The binder covered a stretch of β-strand and the neighbouring helix on a UPF0033 domain-containing protein from Thermosynechococcus, a surface where hydrophobic side chains lay among charged ones. Every structure and binding effect described here was computed, not measured.

Target sequence: METLDLRGTPCPLNFVRTKLRLQQLPPQQPLEVWLDAGEPIEQVPDSLRMAGYEVLRIEPRQDYFALQVQRPA

Starting nanobody (VHH) sequence: QVQLVESGGGLVQAGGSLRLSCAASGRTSSLKAVGWFRQAPGKEREFVAAIILGIDYTYYADSVKGRFTISRDNAKNTVYLQMNSLKPEDTAVYYCAAQRRYYISYSPEDYDYWGQGTQVTVSS

Predicted structure:
């Protein structure tokens, strides 16, 4: 699974970078995105869902969150 | 070997409040996360809110942020969904679900255990 580290990247740039990377992947191939607590993890998953991407999982890690997201079929 | 029972649904006017309960029994020590989903007639189940047990990390769908609050009472093995400022669009059957993995999931397929649901009807 490909990983994109966006810790330290503010909204909306983290959302834009996630979309750009997803466009380089086949449909239904998951991307794992690392996001800071607070605004990034609270807003990016919902913004991706509203944009038509599939948010699969949000896993808390010690000091960040791992978001798994993919393009739809 | 986990059983989930929802309660607290009913009929309420728009702008009102309801509190749903999800009581868990059985081998509850294996549970890592509890979520609430809802299903309106003719629609797929949609994610509402979830909590990771132990650390009490909560997560909400955008449509309910600021209006709904998920919480738990560890002593009673019960998770609550406080629903404020209810709208007719919130009308649905609400289900609680539980899983044994340490993450929030939007996918109903990731949840191992489901309650039978409780009806919430919000009139205008």
């Amino acid at each position: 699974m490909e990983t994109l580290d966006l810790r330290g990247t503010p909204c909306p740039l983290n959302f834009v970078r996630t979309k750009l990377r997803l466009q380089q992947l086949p449909p239904q191939q998951p991307l794992e995105v690392w996001l800071d607590a607070g605004e990034p993890i609270e807003q990016v998953p919902d913004s991706l869902r509203m944009a038509g991407y599939e948010v699969l999982r949000i896993e808390p890690r010690q000091d960040y969150f791992a978001l798994q997201v993919q393009r739809p079929a | 070997q986990v059983q989930l029972v929802e309660s607290g649904g009913g009929l309420v006017q728009a702008g009102g409040s309801l509190r749903l309960s999800c009581a868990a029994s059985g081998r509850t020590s294996s549970l890592k996360a509890v979520g609430w989903f809802r299903q309106a007639p003719g629609k797929e189940r949609e994610f509402v809110a979830a909590i990771i047990l132990g650390i009490d990390y909560t997560y909400y769908a955008d449509s309910v942020k600021g209006r709904f609050t998920i919480s738990r009472d560890n002593a009673k093995n019960t998770v609550y969904l406080q629903m404020n400022s209810l709208k007719p669009e919130d009308t649905a059957v609400y289900y609680c679900a539980a899983q044994r993995r340490y993450y929030i999931s939007y996918s109903p397929e990731d949840y191992d255990y489901w309650g039978q649901g409780t009806q919430v009807t919000v009139s205008s």

Residues were numbered sequentially along each chain, not by an antibody scheme. The binder's CDR3 lay along the strand, with a backbone hydrogen bond from its Ile104 to target Ile58, while CDR2 reached from target Pro45 in the helix to Pro60 and Phe65.

The first design combined two CDR3 mutations, p.Tyr102Asn and p.Ser107Phe. Tyr102 had rested on target Pro60, and Ser107 had no lasting contact. The variant's predicted affinity increased, making it the current lead. Asn102 stayed on Pro60, and Phe107 settled against target Leu56 and Arg57. In CDR2, Ile55 gained contact with target Phe65, and Tyr57 met target Ile41 and hydrogen-bonded to its backbone. The added packing probably helped, although this design alone could not apportion credit.

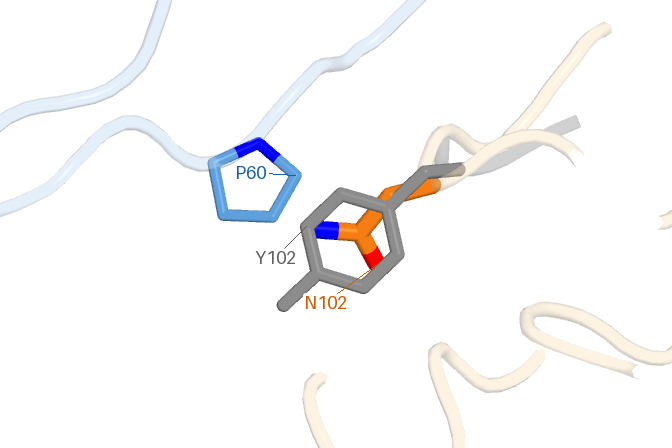
The p.Tyr102Asn mutation beside target Pro60, with the old side chain gray, the new one orange and the target blue. Only one of the repeated predictions is pictured each time, with dashes for its possible hydrogen bonds; the text counts only contacts that most of the models share.

The next design carried p.Tyr103Arg, replacing a CDR3 ring that lay against target Arg57 and Glu59. Its predicted effect, relative to the current lead, was to reduce binding sharply. No reliable pose emerged. In this background, a positive charge so near Arg57 may have been poorly compensated.

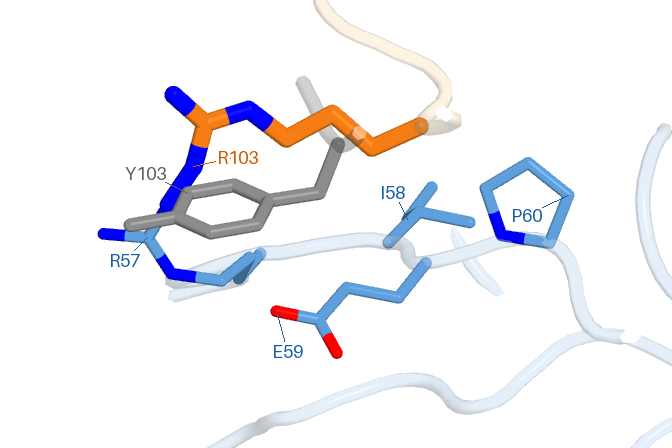
The p.Tyr103Arg mutation with target Arg57, Ile58, Glu59 and Pro60.

Another paired p.Tyr103Ala with p.Ser105Tyr, removing the same ring and enlarging a CDR3 serine that only grazed target Leu56 and Arg57. With this pair, modelled binding suffered badly. The binder could not be placed with confidence, and lost packing at 103, crowding at 105 or both could have been responsible.

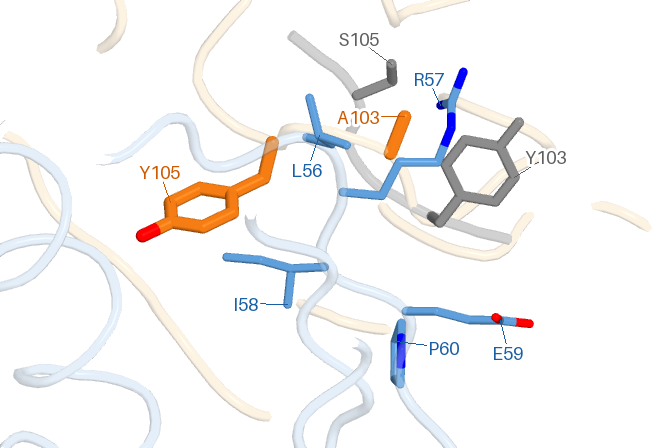
The p.Tyr103Ala and p.Ser105Tyr mutations along target Leu56 to Pro60.

In CDR2, p.Tyr59Asp replaced a tyrosine that touched target Pro45, Asp46, Arg49 and Ile58 and hydrogen-bonded to Asp46. Once it was made, the binder was expected to grip far more loosely than the current lead. There was no dependable pose, but a short carboxylate would presumably cover this patch poorly and might repel Asp46.

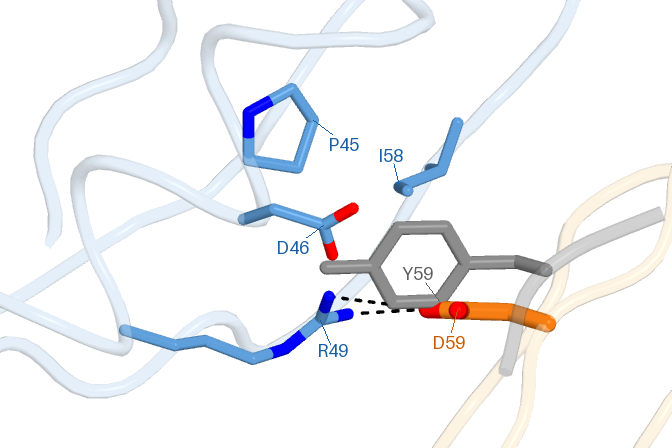
The p.Tyr59Asp mutation among target Pro45, Asp46, Arg49 and Ile58.

The p.Phe107Tyr design added a hydroxyl to the ring lying on target Leu56 and Arg57. It was predicted to bind more loosely than the current lead. Tyr107 kept Leu56 but lost Arg57, perhaps because accommodating the polar tip shifted the ring.

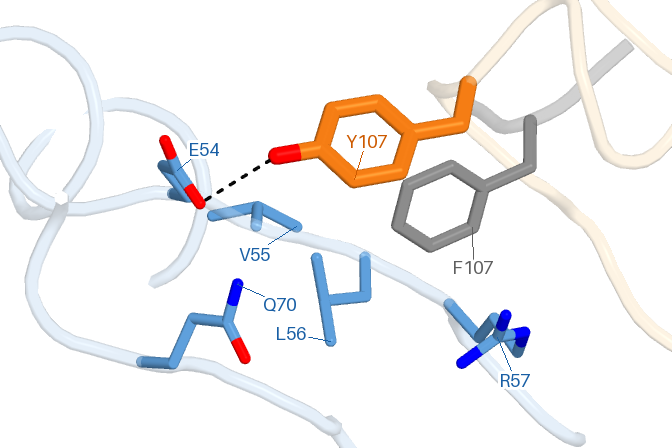
The p.Phe107Tyr mutation with target Glu54 to Arg57 and Gln70.

Next, p.Tyr103Arg was combined with p.Asp110Glu, also in CDR3. Tyr103 had lain against target Arg57 and Glu59, and Asp110 had formed a salt bridge with Arg57. Engineered into the current lead, the mutations tightened predicted binding, and both were carried forward. Arg103 touched both of the tyrosine's partners despite the like charge of Arg57, and Glu110 kept the salt bridge. Since p.Tyr103Arg alone had fared so poorly, the longer acid apparently made the difference, possibly by better offsetting the two arginines.

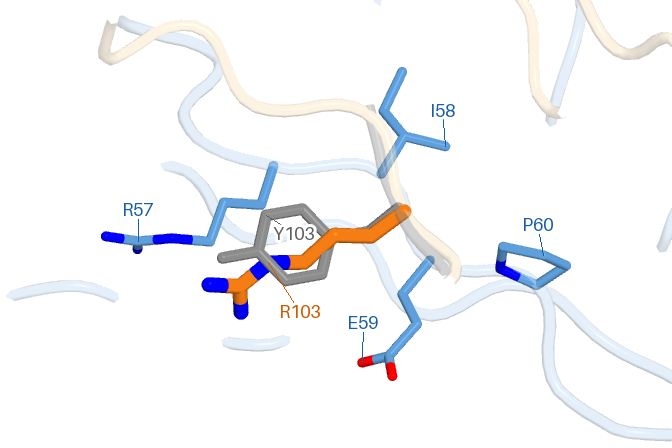
The p.Tyr103Arg mutation facing target Arg57 to Pro60.

The p.Ser105Trp design put the largest side chain where serine had just brushed target Leu56 and Arg57. Its computed affinity decreased steeply. No convincing complex formed, suggesting that the serine's light contact did not mean there was room for an indole.

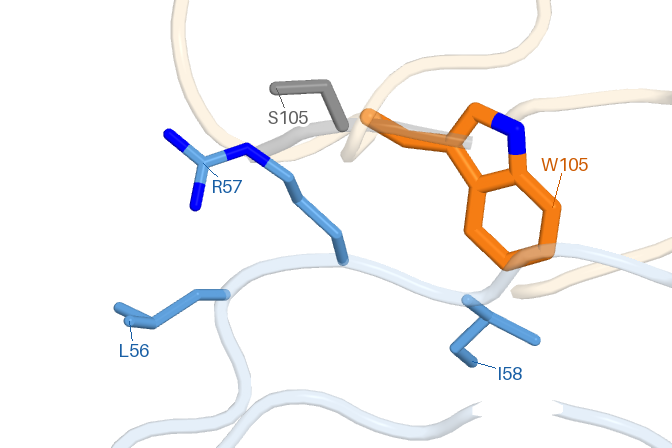
The p.Ser105Trp variant laid onto the earlier design's pose, with target Leu56, Arg57 and Ile58.

In CDR2, p.Ile55Gly removed a side chain that rested on target Pro60 and Phe65. The modelled effect was to reduce binding greatly. Gly55 made no sustained contact, and the hydrogen bond from binder Tyr57 to the target's Ile41 backbone also disappeared. Isoleucine probably both covered a hydrophobic patch and steadied the loop.

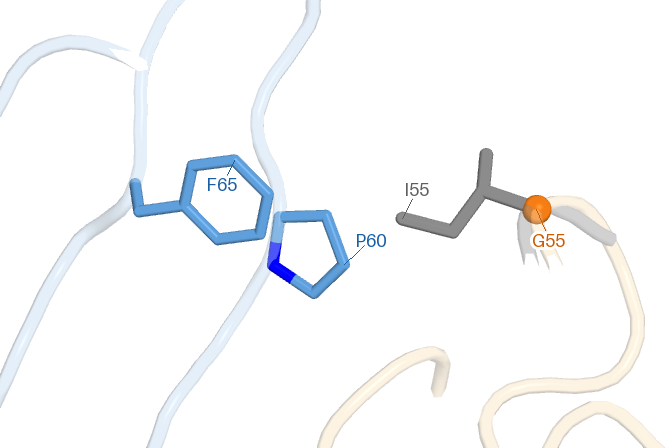
The p.Ile55Gly mutation beside target Pro60 and Phe65.

The following design joined p.Tyr57Phe to p.Phe107Ser. Binder Tyr57 had touched target Ile41, Ile58 and Phe65 and hydrogen-bonded to the Ile41 backbone, while Phe107 had covered target Leu56 and Arg57. Here predicted binding suffered. Phe57 kept the packing without the hydrogen bond, and Ser107 made no stable contact, though binder Glu110 gained packing against Arg57. Either loss could have contributed.

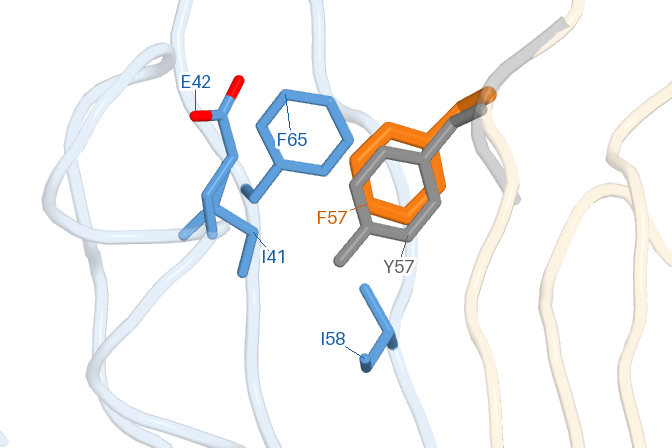
The p.Tyr57Phe mutation among target Ile41, Glu42, Ile58 and Phe65.

Then p.Asn102Ser and p.Ser105Leu altered the CDR3 contact with target Pro60 and the serine skimming target Leu56 and Arg57. With both made, the binder was expected to hold much more loosely than the current lead. Its placement was uncertain. Bulk at 105 was a plausible cause, but it was not separated from the change at 102.

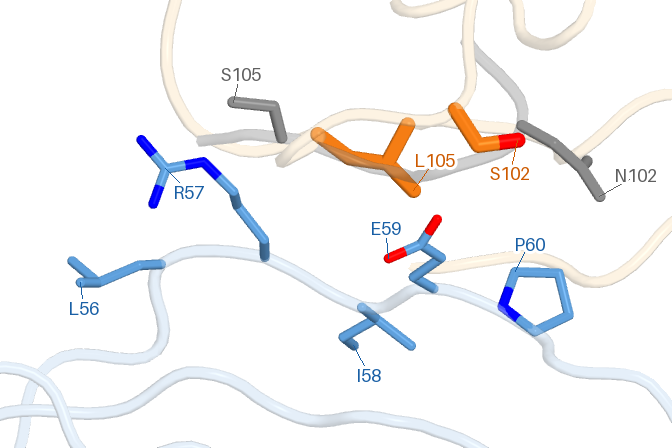
The variant with p.Asn102Ser and p.Ser105Leu laid onto the earlier design's pose, with target Leu56 to Pro60.

Pairing p.Tyr57Val with p.Ser105Met replaced the ring on target Ile41, Ile58 and Phe65, along with that same serine. The prediction was a far looser binder than the current lead. No trustworthy pose was found. Valine could not supply the tyrosine's hydrogen bond, and methionine may have crowded the strand.

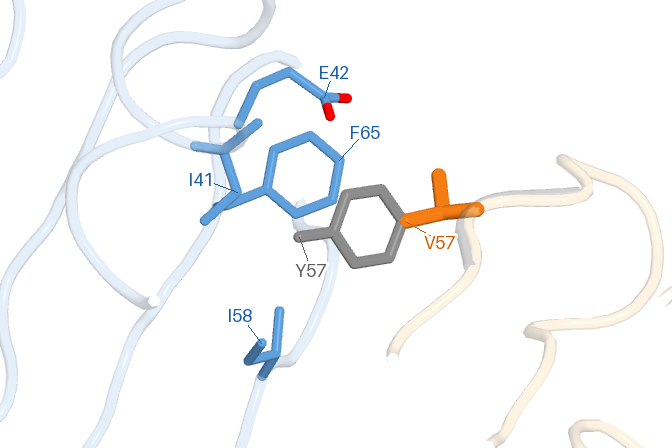
The p.Tyr57Val mutation, with the variant laid onto the earlier design's pose, near target Ile41, Glu42, Ile58 and Phe65.

The p.Asn102Leu and p.Ser105Ile design made two polar residues hydrophobic, one on target Pro60 and one at the fringe of target Leu56 and Arg57. Built into the current lead, the mutations loosened computed binding severely. The complex was again poorly defined. This fitted a size limit at 105, without ruling out harm from Leu102.

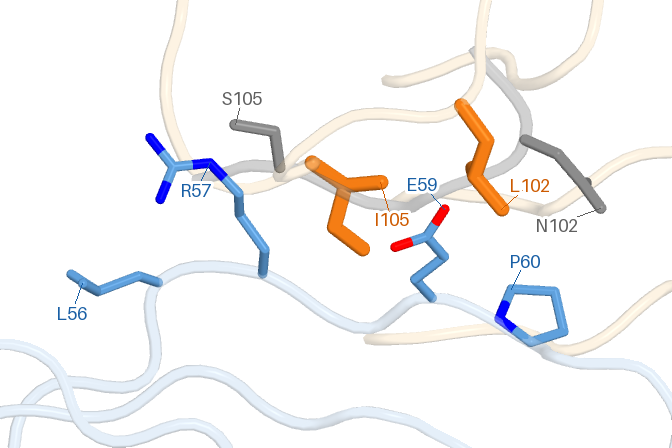
The variant with p.Asn102Leu and p.Ser105Ile laid onto the earlier design's pose, with target Leu56, Arg57, Glu59 and Pro60.

In CDR3, p.Tyr106Arg changed a residue whose backbone hydrogen-bonded to that of target Leu56. The variant's predicted affinity increased greatly, and it became the current lead. Arg106 kept the hydrogen bond and also packed against Leu56. That modest addition did not fully explain so large a gain. Attraction to nearby target Glu54 was conceivable, but no salt bridge was seen.

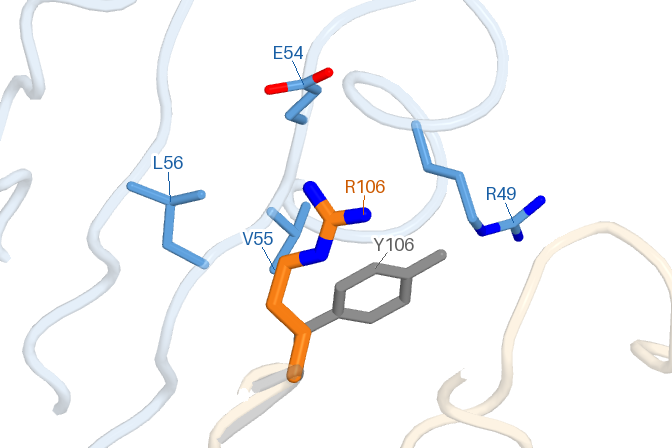
The p.Tyr106Arg mutation with target Arg49, Glu54, Val55 and Leu56.

Another design combined p.Tyr59Leu and p.Ser105Phe. Binder Tyr59 now rested on target Pro45, Val55 and Ile58, and Ser105 still scarcely reached target Leu56 and Arg57. Their predicted effect was to reduce binding drastically. The binder adopted a different pose, with Leu59 on target Glu42 and Phe105 grazing Ile58. Either the lost ring or the added one might have displaced it.

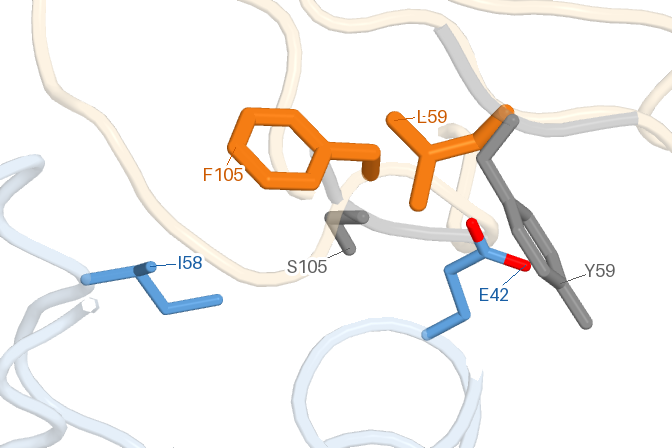
The p.Tyr59Leu and p.Ser105Phe mutations near target Glu42 and Ile58, with the old binder laid onto the new pose.

Next, p.Asn102Tyr and p.Glu110Asp restored starting residues at the contact with target Pro60 and the salt bridge to target Arg57. With these reversions, modelled binding suffered heavily. No pose could be assigned reliably. The design recreated the binder's earlier unfavorable pairing of Arg103 with Asp110, a likely explanation, although Tyr102 may have contributed.

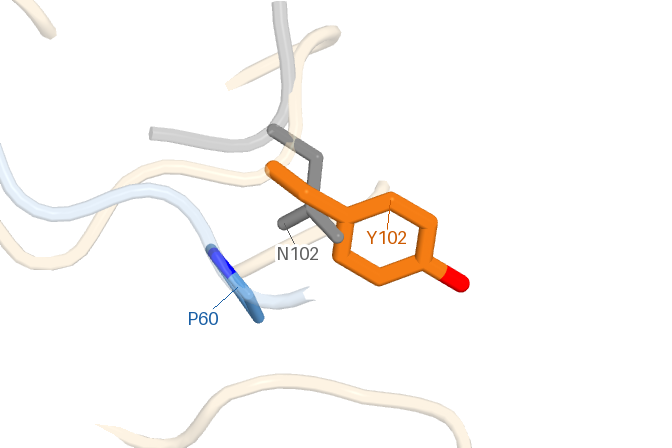
The p.Asn102Tyr mutation beside target Pro60.

The p.Tyr57Gln design substituted a flexible amide for the tyrosine that touched target Ile41, Ile58 and Phe65 and bonded to the Ile41 backbone. After this change, the expected grip was much looser than the current lead's. Gln57 retained only the Phe65 contact, suggesting that a polar group could not stand in for a hydroxyl held on a broad, rigid ring.

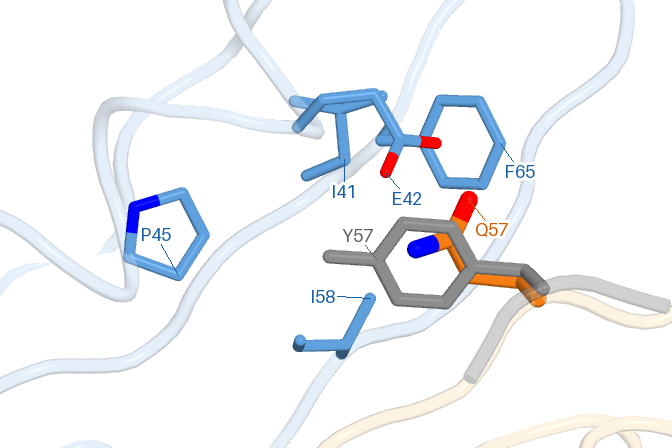
The p.Tyr57Gln mutation among target Ile41, Glu42, Pro45, Ile58 and Phe65.

On its own, p.Phe107Ser took the ring away from target Leu56 and Arg57. This binder was predicted to be looser than the current lead. Ser107 found no lasting partner, and new packing of binder Glu110 against Arg57 apparently did not compensate, which supported a contribution from the phenylalanine itself.

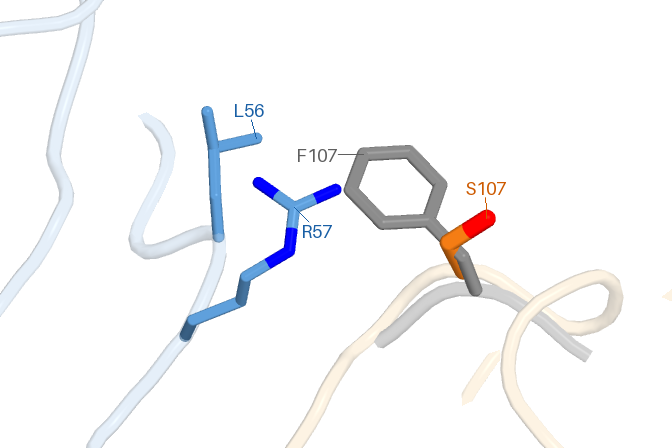
The p.Phe107Ser mutation beside target Leu56 and Arg57.

The best design overall carried p.Tyr102Asn, p.Tyr103Arg, p.Tyr106Arg, p.Ser107Phe and p.Asp110Glu, all in CDR3. It was predicted to bind far better than the starting nanobody, with a confidently modelled interface.

Final sequence: QVQLVESGGGLVQAGGSLRLSCAASGRTSSLKAVGWFRQAPGKEREFVAAIILGIDYTYYADSVKGRFTISRDNAKNTVYLQMNSLKPEDTAVYYCAAQRRNRISRFPEEYDYWGQGTQVTVSS

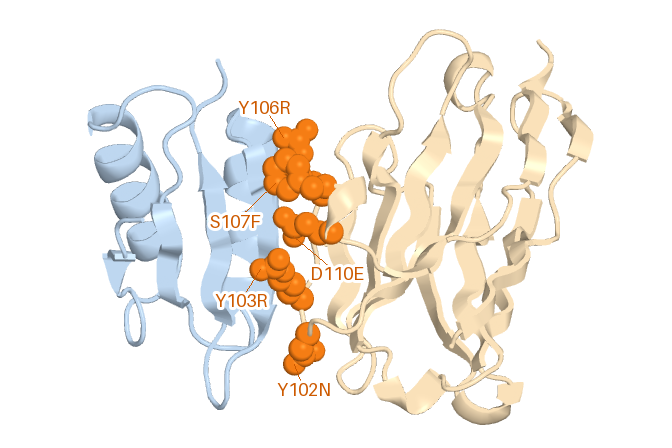
The whole final complex, with the target pale blue, the binder pale orange and the side chains that differ from the start as orange spheres.

Taken together, the predictions favored a binder whose CDR3 paired with the target strand, through backbone hydrogen bonds from positions 104 and 106 to target Ile58 and Leu56. Around that pairing they preferred arginine at 106, phenylalanine over tyrosine or serine at 107, and arginine at 103 only with glutamate at 110 bridging to target Arg57. Binder Asn102 sat on target Pro60, but its own value was never isolated. In CDR2 they favored hydrophobic Ile55 over target Pro60 and Phe65, Tyr57 for its ring and probably its hydroxyl, and Tyr59 spanning helix and strand. Framework Asp62 and Lys65 formed salt bridges to target Arg49 and Asp46, though neither was varied. The changes to avoid were stripping down those CDR2 side chains and adding bulk at binder Ser105: every design that enlarged it was predicted to bind far worse, although only tryptophan was tried alone.